The surface this binder covers on quercetin 2,3-dioxygenase, from Pseudomonadota, is built mostly of strands, with loops around them. It offers a stretch of backbone open to hydrogen bonding, a leucine to pack around, and a largely nonpolar patch that includes a tryptophan and a phenylalanine. All the structures and binding outcomes we discuss come from computation, and none from experiment.

The target's sequence: MVDDFVMTGPTFAPHLHAGISVVTVLFEDSVGEFLSRDTLGLDVELRAGDLYWLAAASGAAHEETPGEGARIHALQIFVNLPNRLKTQPARAIHVRADDVITVKGPKHRVRDLLAQSNEIRGTGGMPDEIVMLDGILESGGIFDHKLSDDLQAWIYVVSGALCVRCEDNKRALCAGRATTIGVGSATQIALEANEGAHFVLVAAKPISEPLFNA

The starting minibinder, 94 residues long: SLEAEEIVQVASVYEEGNNKLRPQVIDKEGNLKQVLLEFESEKERKYYMERLLDLVRKGKLKELVELVREIIREVKSKIKELDKEKYIFFNNYN

Computed backbone of the complex, before any changes:
């Protein structure tokens, strides 16, 4: 089951995360606030178009609630942490929609959610080279993305249908489906939507460590 | 079927309803898995959740894994759901 969700009432029950980052992308069609309260001691209001990065690391507990009258449309993504960071204190990063760079073309609008987050890259909890795109293609829209050959990528369709083209390969995706692009398998990704699509793209370097601390 | 011994990392634990916990874990193969654990009472669920939270506050991740394994072995009622994930897991390990 895919984890983009719409929420209007009482929230996720209190829960814990450990050893990973949890990234919340609040889509632009959200209305009102998404309220987060956690063991980091901060009450945070997330609004449409925001991104919240919780590097849970040694552990964090939190609770999330739509504000009064809110309608929240969001995606939550687990991103694993290198072993050295798993024992560090949890931390959080709030990227406001106003700080997000948008790439616009005739039939596409793509938000590069982390483009202006250079200050927080490499500080622990967020990979040095991570890309997160929140993109909308209109009918007949095309968006070309250059993928560094040391990154792996993941592409998820929130709504509509998307054709992912990498050199000689094409993959058709409908809403709720995802595909992966392995390290070094492509340097250019073309995203095409005959009848429109809303997609998310995540790209990062693989972690070259044992999966567990054996 | 998720066996306790296959768990190598605990990613999340959610409370659900009055008497359930939903651990989300990573197995030896790097796959995100989950199971819904039903306790006999809200009090028992709270007891285990408080122990889990204590280990999280202390950063004791290996002990967290062992406690989740213990709970899975001891709980008599398990509701196994489809292997579809509630979260999208970007597996950035090789």
């Amino acid at each position: 089951m895919v984890d983009d969700f719409v929420m209007t009432g009482p929230t996720f029950a209190p829960h814990l995360h450990a050893g990973i980052s949890v990234v919340t992308v609040l889509f632009e069609d959200s209305v009102g606030e998404f309220l987060s309260r956690d063991t980091l001691g901060l009450d945070v209001e997330l609004r449409a178009g925001d991104l919240y990065w919780l590097a849970a690391a040694s552990g964090a507990a939190h609770e999330e609630t739509p504000g009064e009258g809110a309608r929240i449309h969001a995606l939550q993504i687990f991103v694993n942490l290198p072993n050295r960071l798993k024992t560090q204190p949890a931390r959080a990063i709030h990227v406001r929609a106003d700080d997000v760079i948008t790439v616009k073309g005739p039939k596409h609008r793509v938000r590069d959610l982390l483009a202006q987050s250079n200050e927080i890259r490499g500080t622990g909890g967020m990979p040095d080279e991570i890309v997160m795109l929140d993109g909308i293609l209109e009918s007949g829209g095309i968006f070309d993305h250059k993928l560094s050959d040391d990154l792996q990528a993941w592409i998820y369709v929130v709504s509509g249908a998307l054709c992912v083209r990498c050199e000689d390969n094409k993959r058709a995706l409908c809403a709720g489906r995802a595909t992966t692009i392995g390290v070094g398998s492509a340097t250019q990704i073309a995203l095409e939507a005959n009848e429109g699509a809303h997609f998310v793209l995540v790209a990062a370097k693989p972690i070259s460590e044992p999966l567990f601390n054996a | 079927s998720l066996e306790a011994e296959e768990i190598v990392q605990v990613a999340s634990v959610y409370e659900e309803g009055n008497n359930k916990l939903r651990p989300q874990v990573i197995d030896k193969e790097g796959n995100l898995k989950q199971v819904l654990l039903e306790f006999e009472s809200e009090k028992e669920r709270k007891y285990y959740m408080e122990r889990l939270l204590d280990l999280v506050r202390k950063g004791k991740l290996k002990e967290l894994v062992e406690l989740v394994r213990e709970i899975i072995r001891e709980v008599k009622s398990k509701i196994k759901e489809l292997d579809k994930e509630k979260y999208i897991f970007f597996n950035n390990y090789n």

At the outset, binder A11 and V13 pair backbone to backbone with target A18 and L16, while binder L53 and V56 reach L16 from the first helix. Near the binder's C-terminus, I88 and F90 lie against target W154. We compare each mutant with the reference, meaning the best design so far.

Q: If we swap in S12V and G59N, does the binder hold onto the target any differently?

A: Yes, it is predicted to lose much of its hold. In the reference, binder S12 hydrogen-bonds to target H17, and binder G59 grazes target S58. The mutant cannot be placed reliably. Valine has no hydroxyl, and asparagine may crowd a loop shaped around glycine, so either replacement could be responsible.

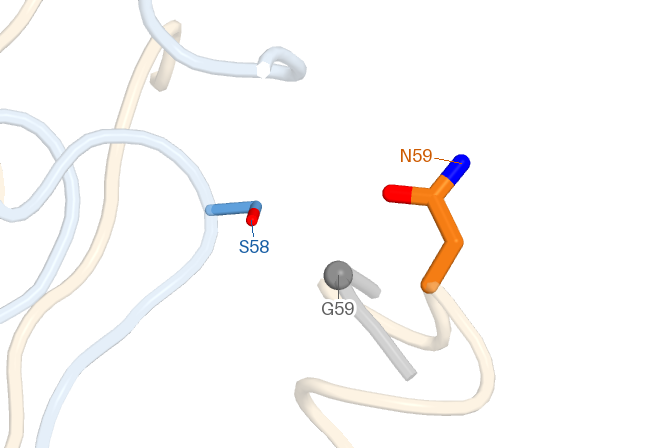
G59N is laid onto the earlier pose near target S58, with the old residue gray, the new one orange and the target's residues blue. Each close-up shows one of several predicted models, with close polar atoms joined by dashes; only those that persist from model to model count as bonds in the text.

Q: What does E29S do to binding?

A: Nothing notable; predicted binding holds steady. Glutamate and serine alike only brush target L211 from this binder loop, so the charge seems to matter little. Binder Y93 gains a hydrogen bond to target N83 without evident benefit, and we keep the starting design.

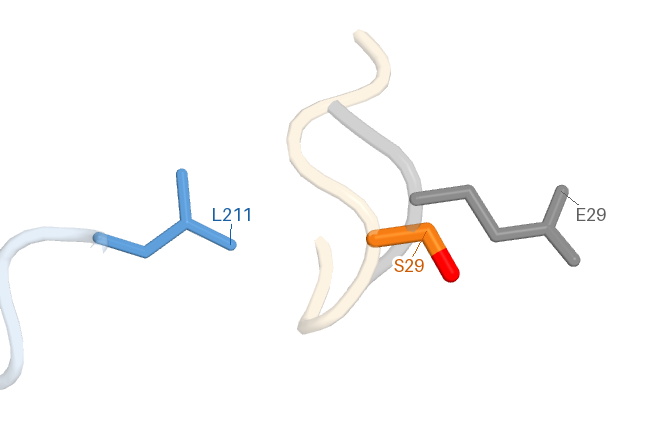
E29S is shown beside target L211.

Q: How does F90E compare with the reference in affinity?

A: It falls short in predicted affinity. Binder F90 nestles against target Q152, W154, V202 and A204. With glutamate the pose shifts, the new negative charge sits near target D4, and binder N92 leaves target I207. Lost nonpolar packing and repulsion between like charges probably both contribute.

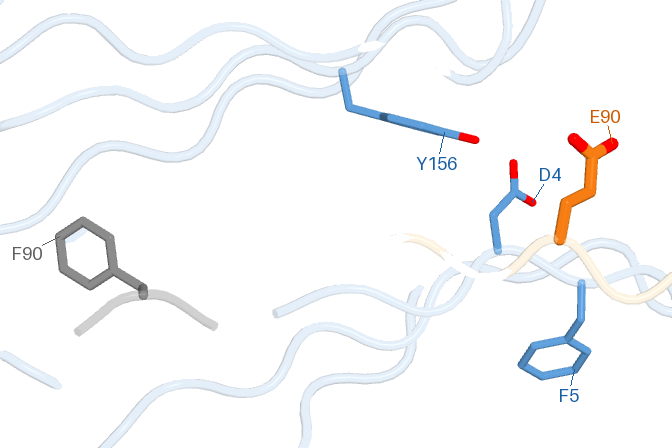
F90E is shown with target D4, F5 and Y156, the old binder laid onto the new pose.

Q: Would you classify binding with L52V and Y93E as increased, decreased or unchanged?

A: Decreased, by prediction. Binder L52, in the first helix, has only a glancing contact with target L16, as does binder Y93 with target Q152 and I207. The mutant has no trustworthy bound structure to inspect. Valine suits helices less than leucine does, and glutamate trades a ring for a charge, but we cannot separate their effects.

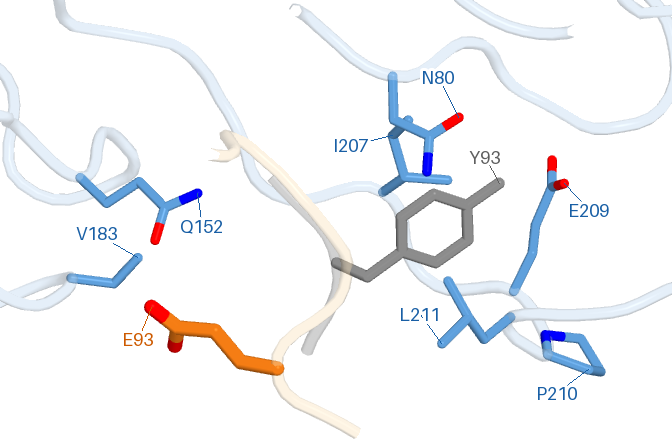
Y93E is laid onto the earlier pose among target residues including Q152, I207 and E209.

Q: What's the verdict on Q9R?

A: Unfavourable, with far weaker predicted binding. Binder Q9 hydrogen-bonds from a loop to the backbone of target G19. Arginine is longer and charged, and may not fit the same space, although the mutant's position is too uncertain to confirm this.

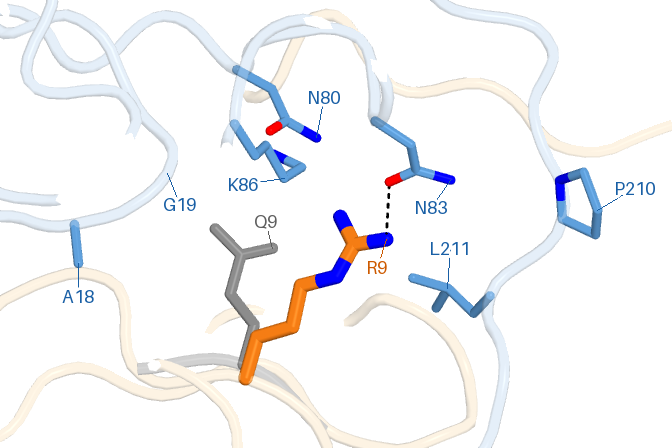
Q9R is shown with target residues including A18, G19 and K86.

Q: With V8L and S12L swapped in, does the binder's hold change?

A: Yes, the modelled hold is much weaker, and no dependable pose emerges. Binder V8 only skims target F212, whereas binder S12 has its hydrogen bond to target H17. Both mutants that put a larger, nonpolar residue at position 12 fare badly. That suggests a preference for something small and polar, though each carries a second replacement.

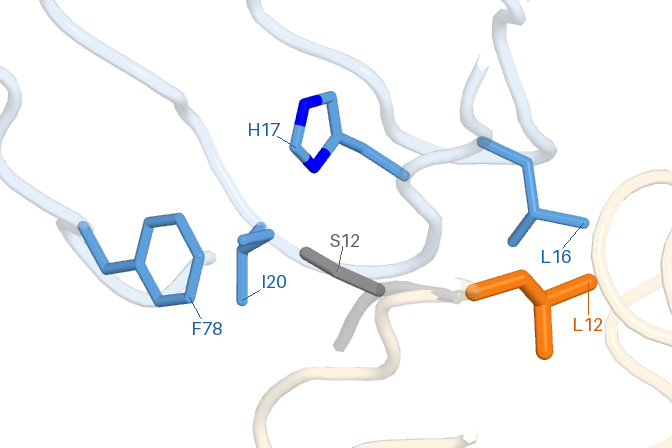
S12L is laid onto the earlier pose with target L16, H17, I20 and F78.

Q: What do A11P and E15V do to binding?

A: They strengthen predicted binding. Binder P11 keeps the backbone hydrogen bond with target A18 and the packing against I20, though it no longer meets F78. Proline can still accept a hydrogen bond through its carbonyl, and its ring may steady the loop. On the first strand, binder E15 scarcely reaches target A13 and P14, while V15, a good strand former, rests against A13. Either replacement could supply the gain, which comes even as binder Q9 loses its bond to target G19. We carry both forward as the new reference.

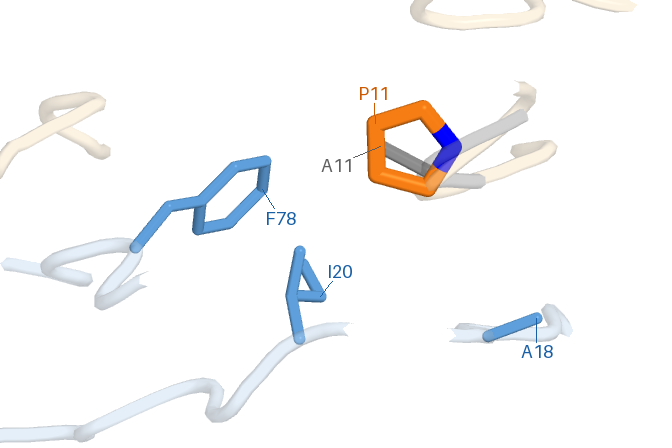
A11P is shown with target A18, I20 and F78.

Q: How does the affinity of Y93F compare with this reference?

A: Its computed affinity falls short. Binder Y93 now lies against target N80, I207, E209, P210 and L211, and hydrogen-bonds to N83. Phenylalanine lacks the hydroxyl and meets target P127 instead, so the hydroxyl may help position the ring. Meanwhile, binder F90 gains a backbone bond with target N80 but loses contact with A203.

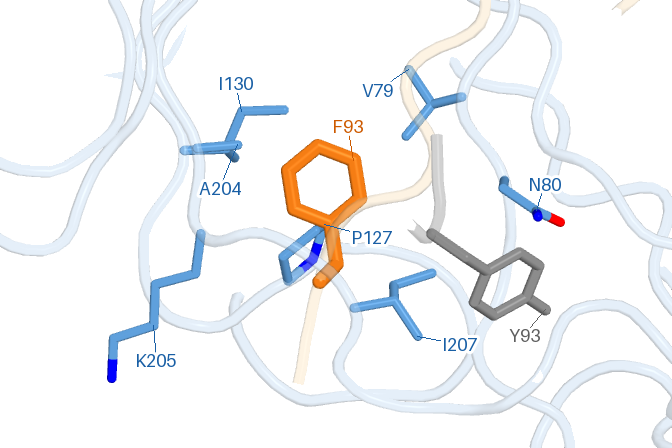
Y93F is shown with target residues including N80, P127 and I207, the old binder laid onto the new pose.

Q: Is binding increased, decreased or unchanged by L52Y?

A: Greatly decreased in the prediction, with no reliable placement. The faint contact of binder L52 with target L16 does not explain so large a loss. Perhaps the bulky ring disturbs the binder's own packing around this helix.

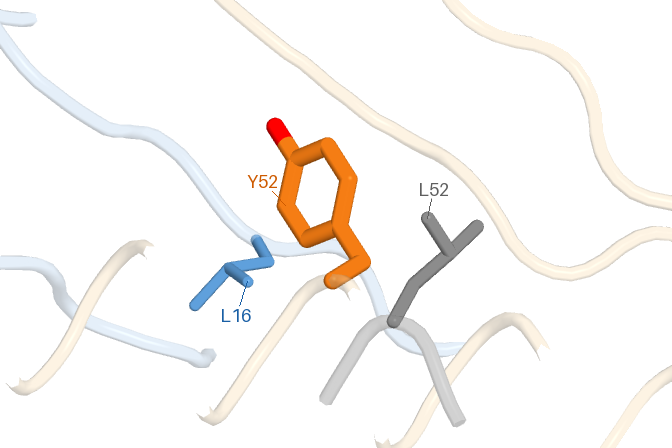
L52Y is shown beside target L16.

Q: What's the verdict on V56A?

A: Unfavourable, with weaker predicted binding. Binder V56 touches target L16, G59 and A60, and the shorter alanine keeps only L16. Binder R57 gains contact with target T39, while binder F89 loses target N80. In this setting the exchange seems to cost more than it returns, and the reference stands.

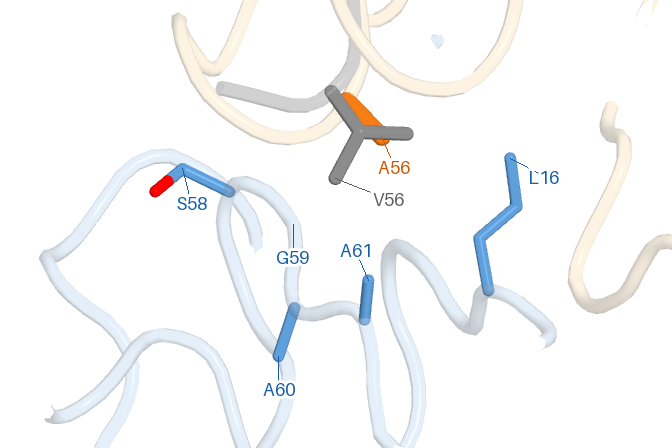
V56A is shown with target L16, S58, G59, A60 and A61.

Q: If we swap in L61F, does the binder hold on any differently?

A: Yes, it is expected to hold far less well. From the second helix, binder L61 fits against target A18, S58 and K86. A broad, rigid ring may be too much for that space, though we have no credible pose in which to check.

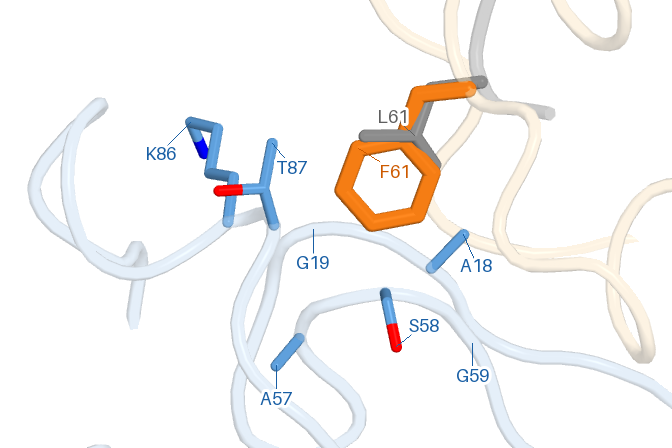
L61F is shown among target residues including A18, S58 and K86.

Q: What does L53V do to binding?

A: It weakens predicted binding. Binder L53 presses against target L16, which valine hardly reaches. Both side chains are nonpolar, so the likely lesson is that length matters here too.

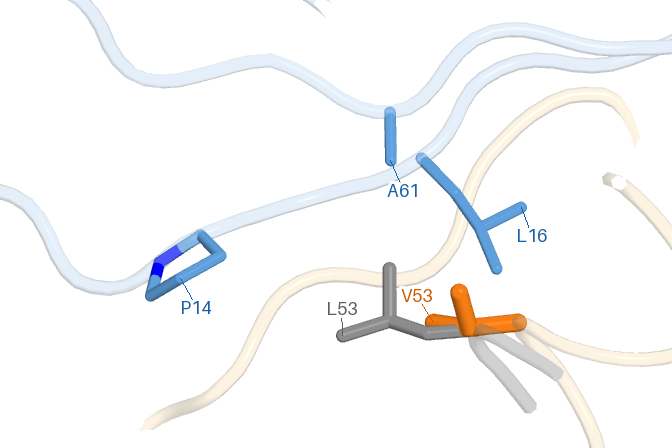
L53V is shown with target P14, L16 and A61.

Q: How does E6D compare with the reference in affinity?

A: It outperforms the reference in predicted affinity. Neither acid makes a lasting target contact from this binder loop, so any effect is presumably indirect. Binder S12 gains packing with target F78, and binder F90 a backbone bond with target N80. In exchange, binder L61 loses target K86, and binder Y93 loses target I207 and E209. These shifts give no clear explanation. E6D joins A11P and E15V in the reference.

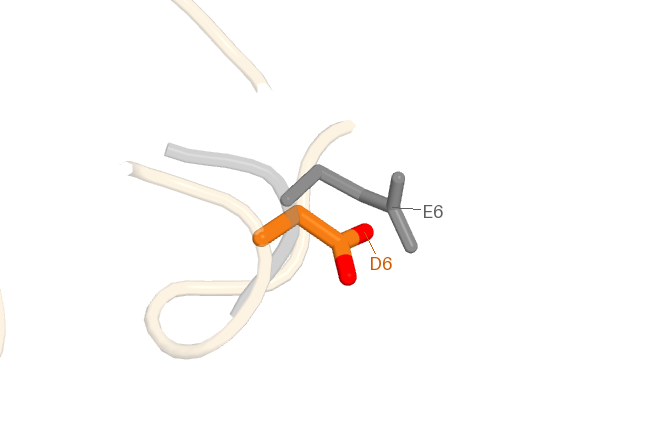
E6D is shown with no target residue close enough to draw.

Q: On this reference, does V56A leave binding increased, decreased or unchanged?

A: Increased, by prediction. As before, alanine keeps target L16 and gives up G59 and A60. This time, however, binder L53 gains target P14 and H15, and binder R57 gains target A61, as though the smaller side chain lets the helix settle differently. The two backgrounds differ only by E6D, so the value of V56A appears to depend on context. We carry it forward.

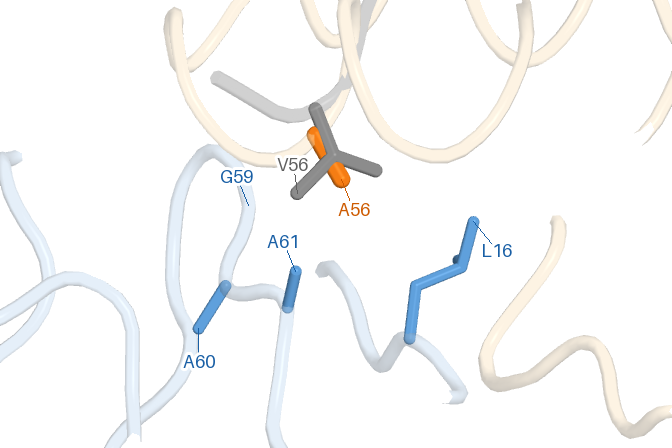
V56A is shown with target L16, G59, A60 and A61.

Q: What's the verdict on V10I?

A: Neutral; predicted binding is about the same. Either side chain in this binder loop merely grazes target A18, so the extra carbon seems to find little to do. Binder F90 loses contact with target A153 at no evident cost, and we keep V10.

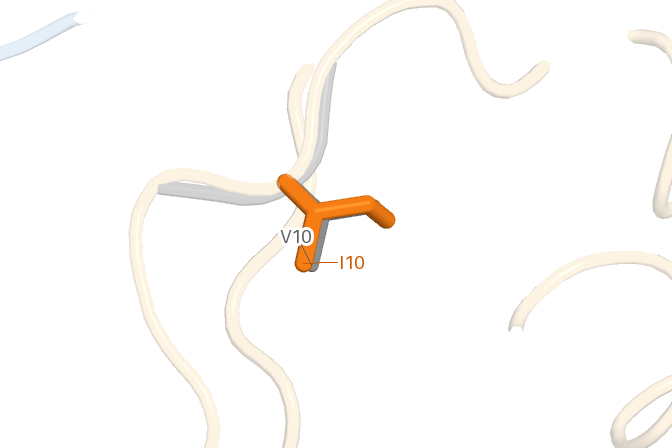
V10I is shown with no target residue near enough to include.

Q: If we swap in V13E and Y14F, does the hold change?

A: Yes, the predicted hold drops sharply, leaving no convincing pose. Binder V13 both pairs with the backbone of target L16 and packs against that residue, while binder Y14 lies on target H15 and H17. A charge beside the leucine is a plausible culprit, but losing the tyrosine hydroxyl may also matter.

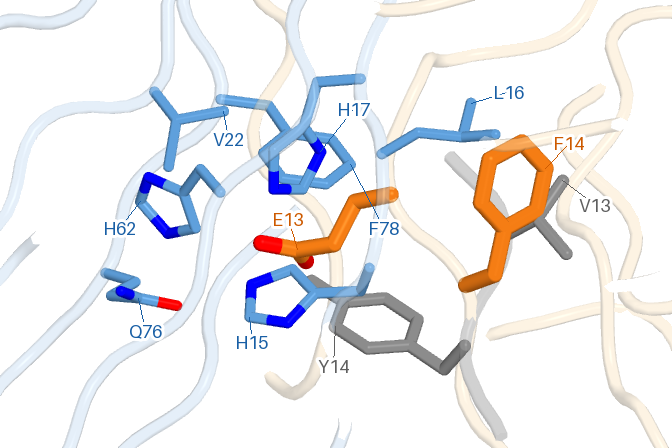
V13E and Y14F are laid onto the earlier pose with target residues including H15, L16 and H17.

Q: What do G59L and N94S do to binding?

A: They greatly weaken predicted binding, and the mutant's placement is uncertain. Binder G59 only brushes target S58 and G59, and binder N94 only brushes target P206, so lost contacts explain little. Glycine allows backbone angles that other residues resist, which could account for both mutants that replace it, though neither isolates it.

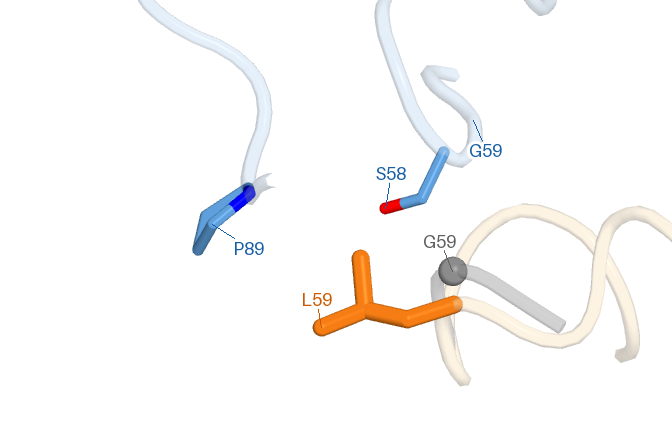
Binder G59L is laid onto the earlier pose with target S58, G59 and P89.

Q: How does L64M compare with the reference in affinity?

A: It falls far short in predicted affinity. Binder L64, in the second helix, touches target L16, and methionine keeps that contact while adding A18. Elsewhere, binder R57 loses target A61 and binder F90 loses target A153. The longer, more flexible chain may unsettle the helices, but the contacts do not account for the size of the loss.

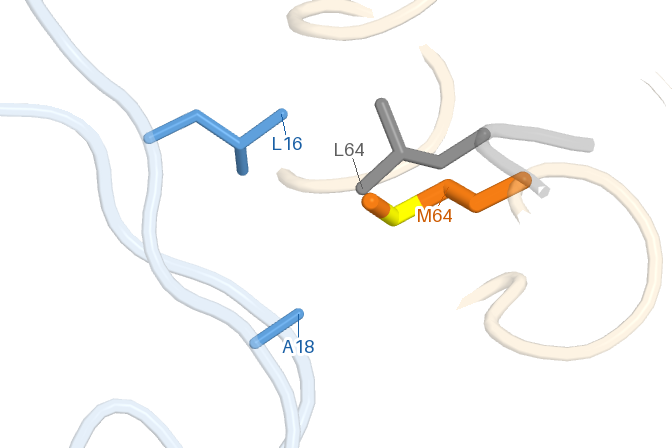
L64M is shown with target L16 and A18.

The best design overall carries E6D, A11P, E15V and V56A. It is predicted to bind far better than the starting design, and its interface is modelled with confidence.

Its sequence: SLEAEDIVQVPSVYVEGNNKLRPQVIDKEGNLKQVLLEFESEKERKYYMERLLDLARKGKLKELVELVREIIREVKSKIKELDKEKYIFFNNYN

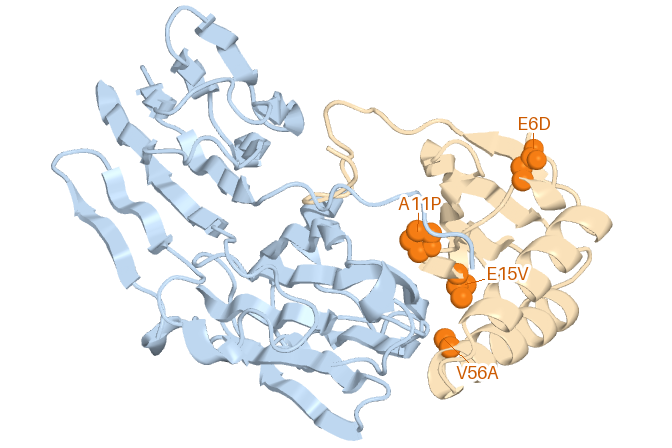
The whole final complex shows the target in pale blue and the binder in pale orange, with the side chains changed by E6D, A11P, E15V and V56A as orange spheres.

So what does this target want from a binder? The predictions favour backbone pairing with target A18 and L16, supplied by binder P11 and V13, alongside an aromatic Y14 over the target's histidines and a nonpolar V15 against target A13. Proline and valine at 11 and 15 earn their place only as a pair. Around target L16, the predictions favour closely fitted aliphatic side chains: binder V13, leucines at 53 and 64, and alanine at 56 once D6 is present. Nearby, binder position 61 does better with leucine than with phenylalanine.

The other anchor is the binder's tail, where I88 meets target W154, F89 meets target I20 and F78, and the ring of F90 covers the patch around target W154 and V202. Tyrosine is preferred to phenylalanine at binder position 93. The final model also shows salt bridges from binder E85 to target R171 and R177, though no mutant tests them.

As for what to avoid in the binder, the predictions argue against a negative charge at 90, arginine at 9, aromatic bulk at 52 or 61, a shorter chain at 53 and methionine at 64. With less certainty, since the evidence comes from paired replacements, they favour keeping serine at 12, an uncharged residue at 13 and glycine at 59.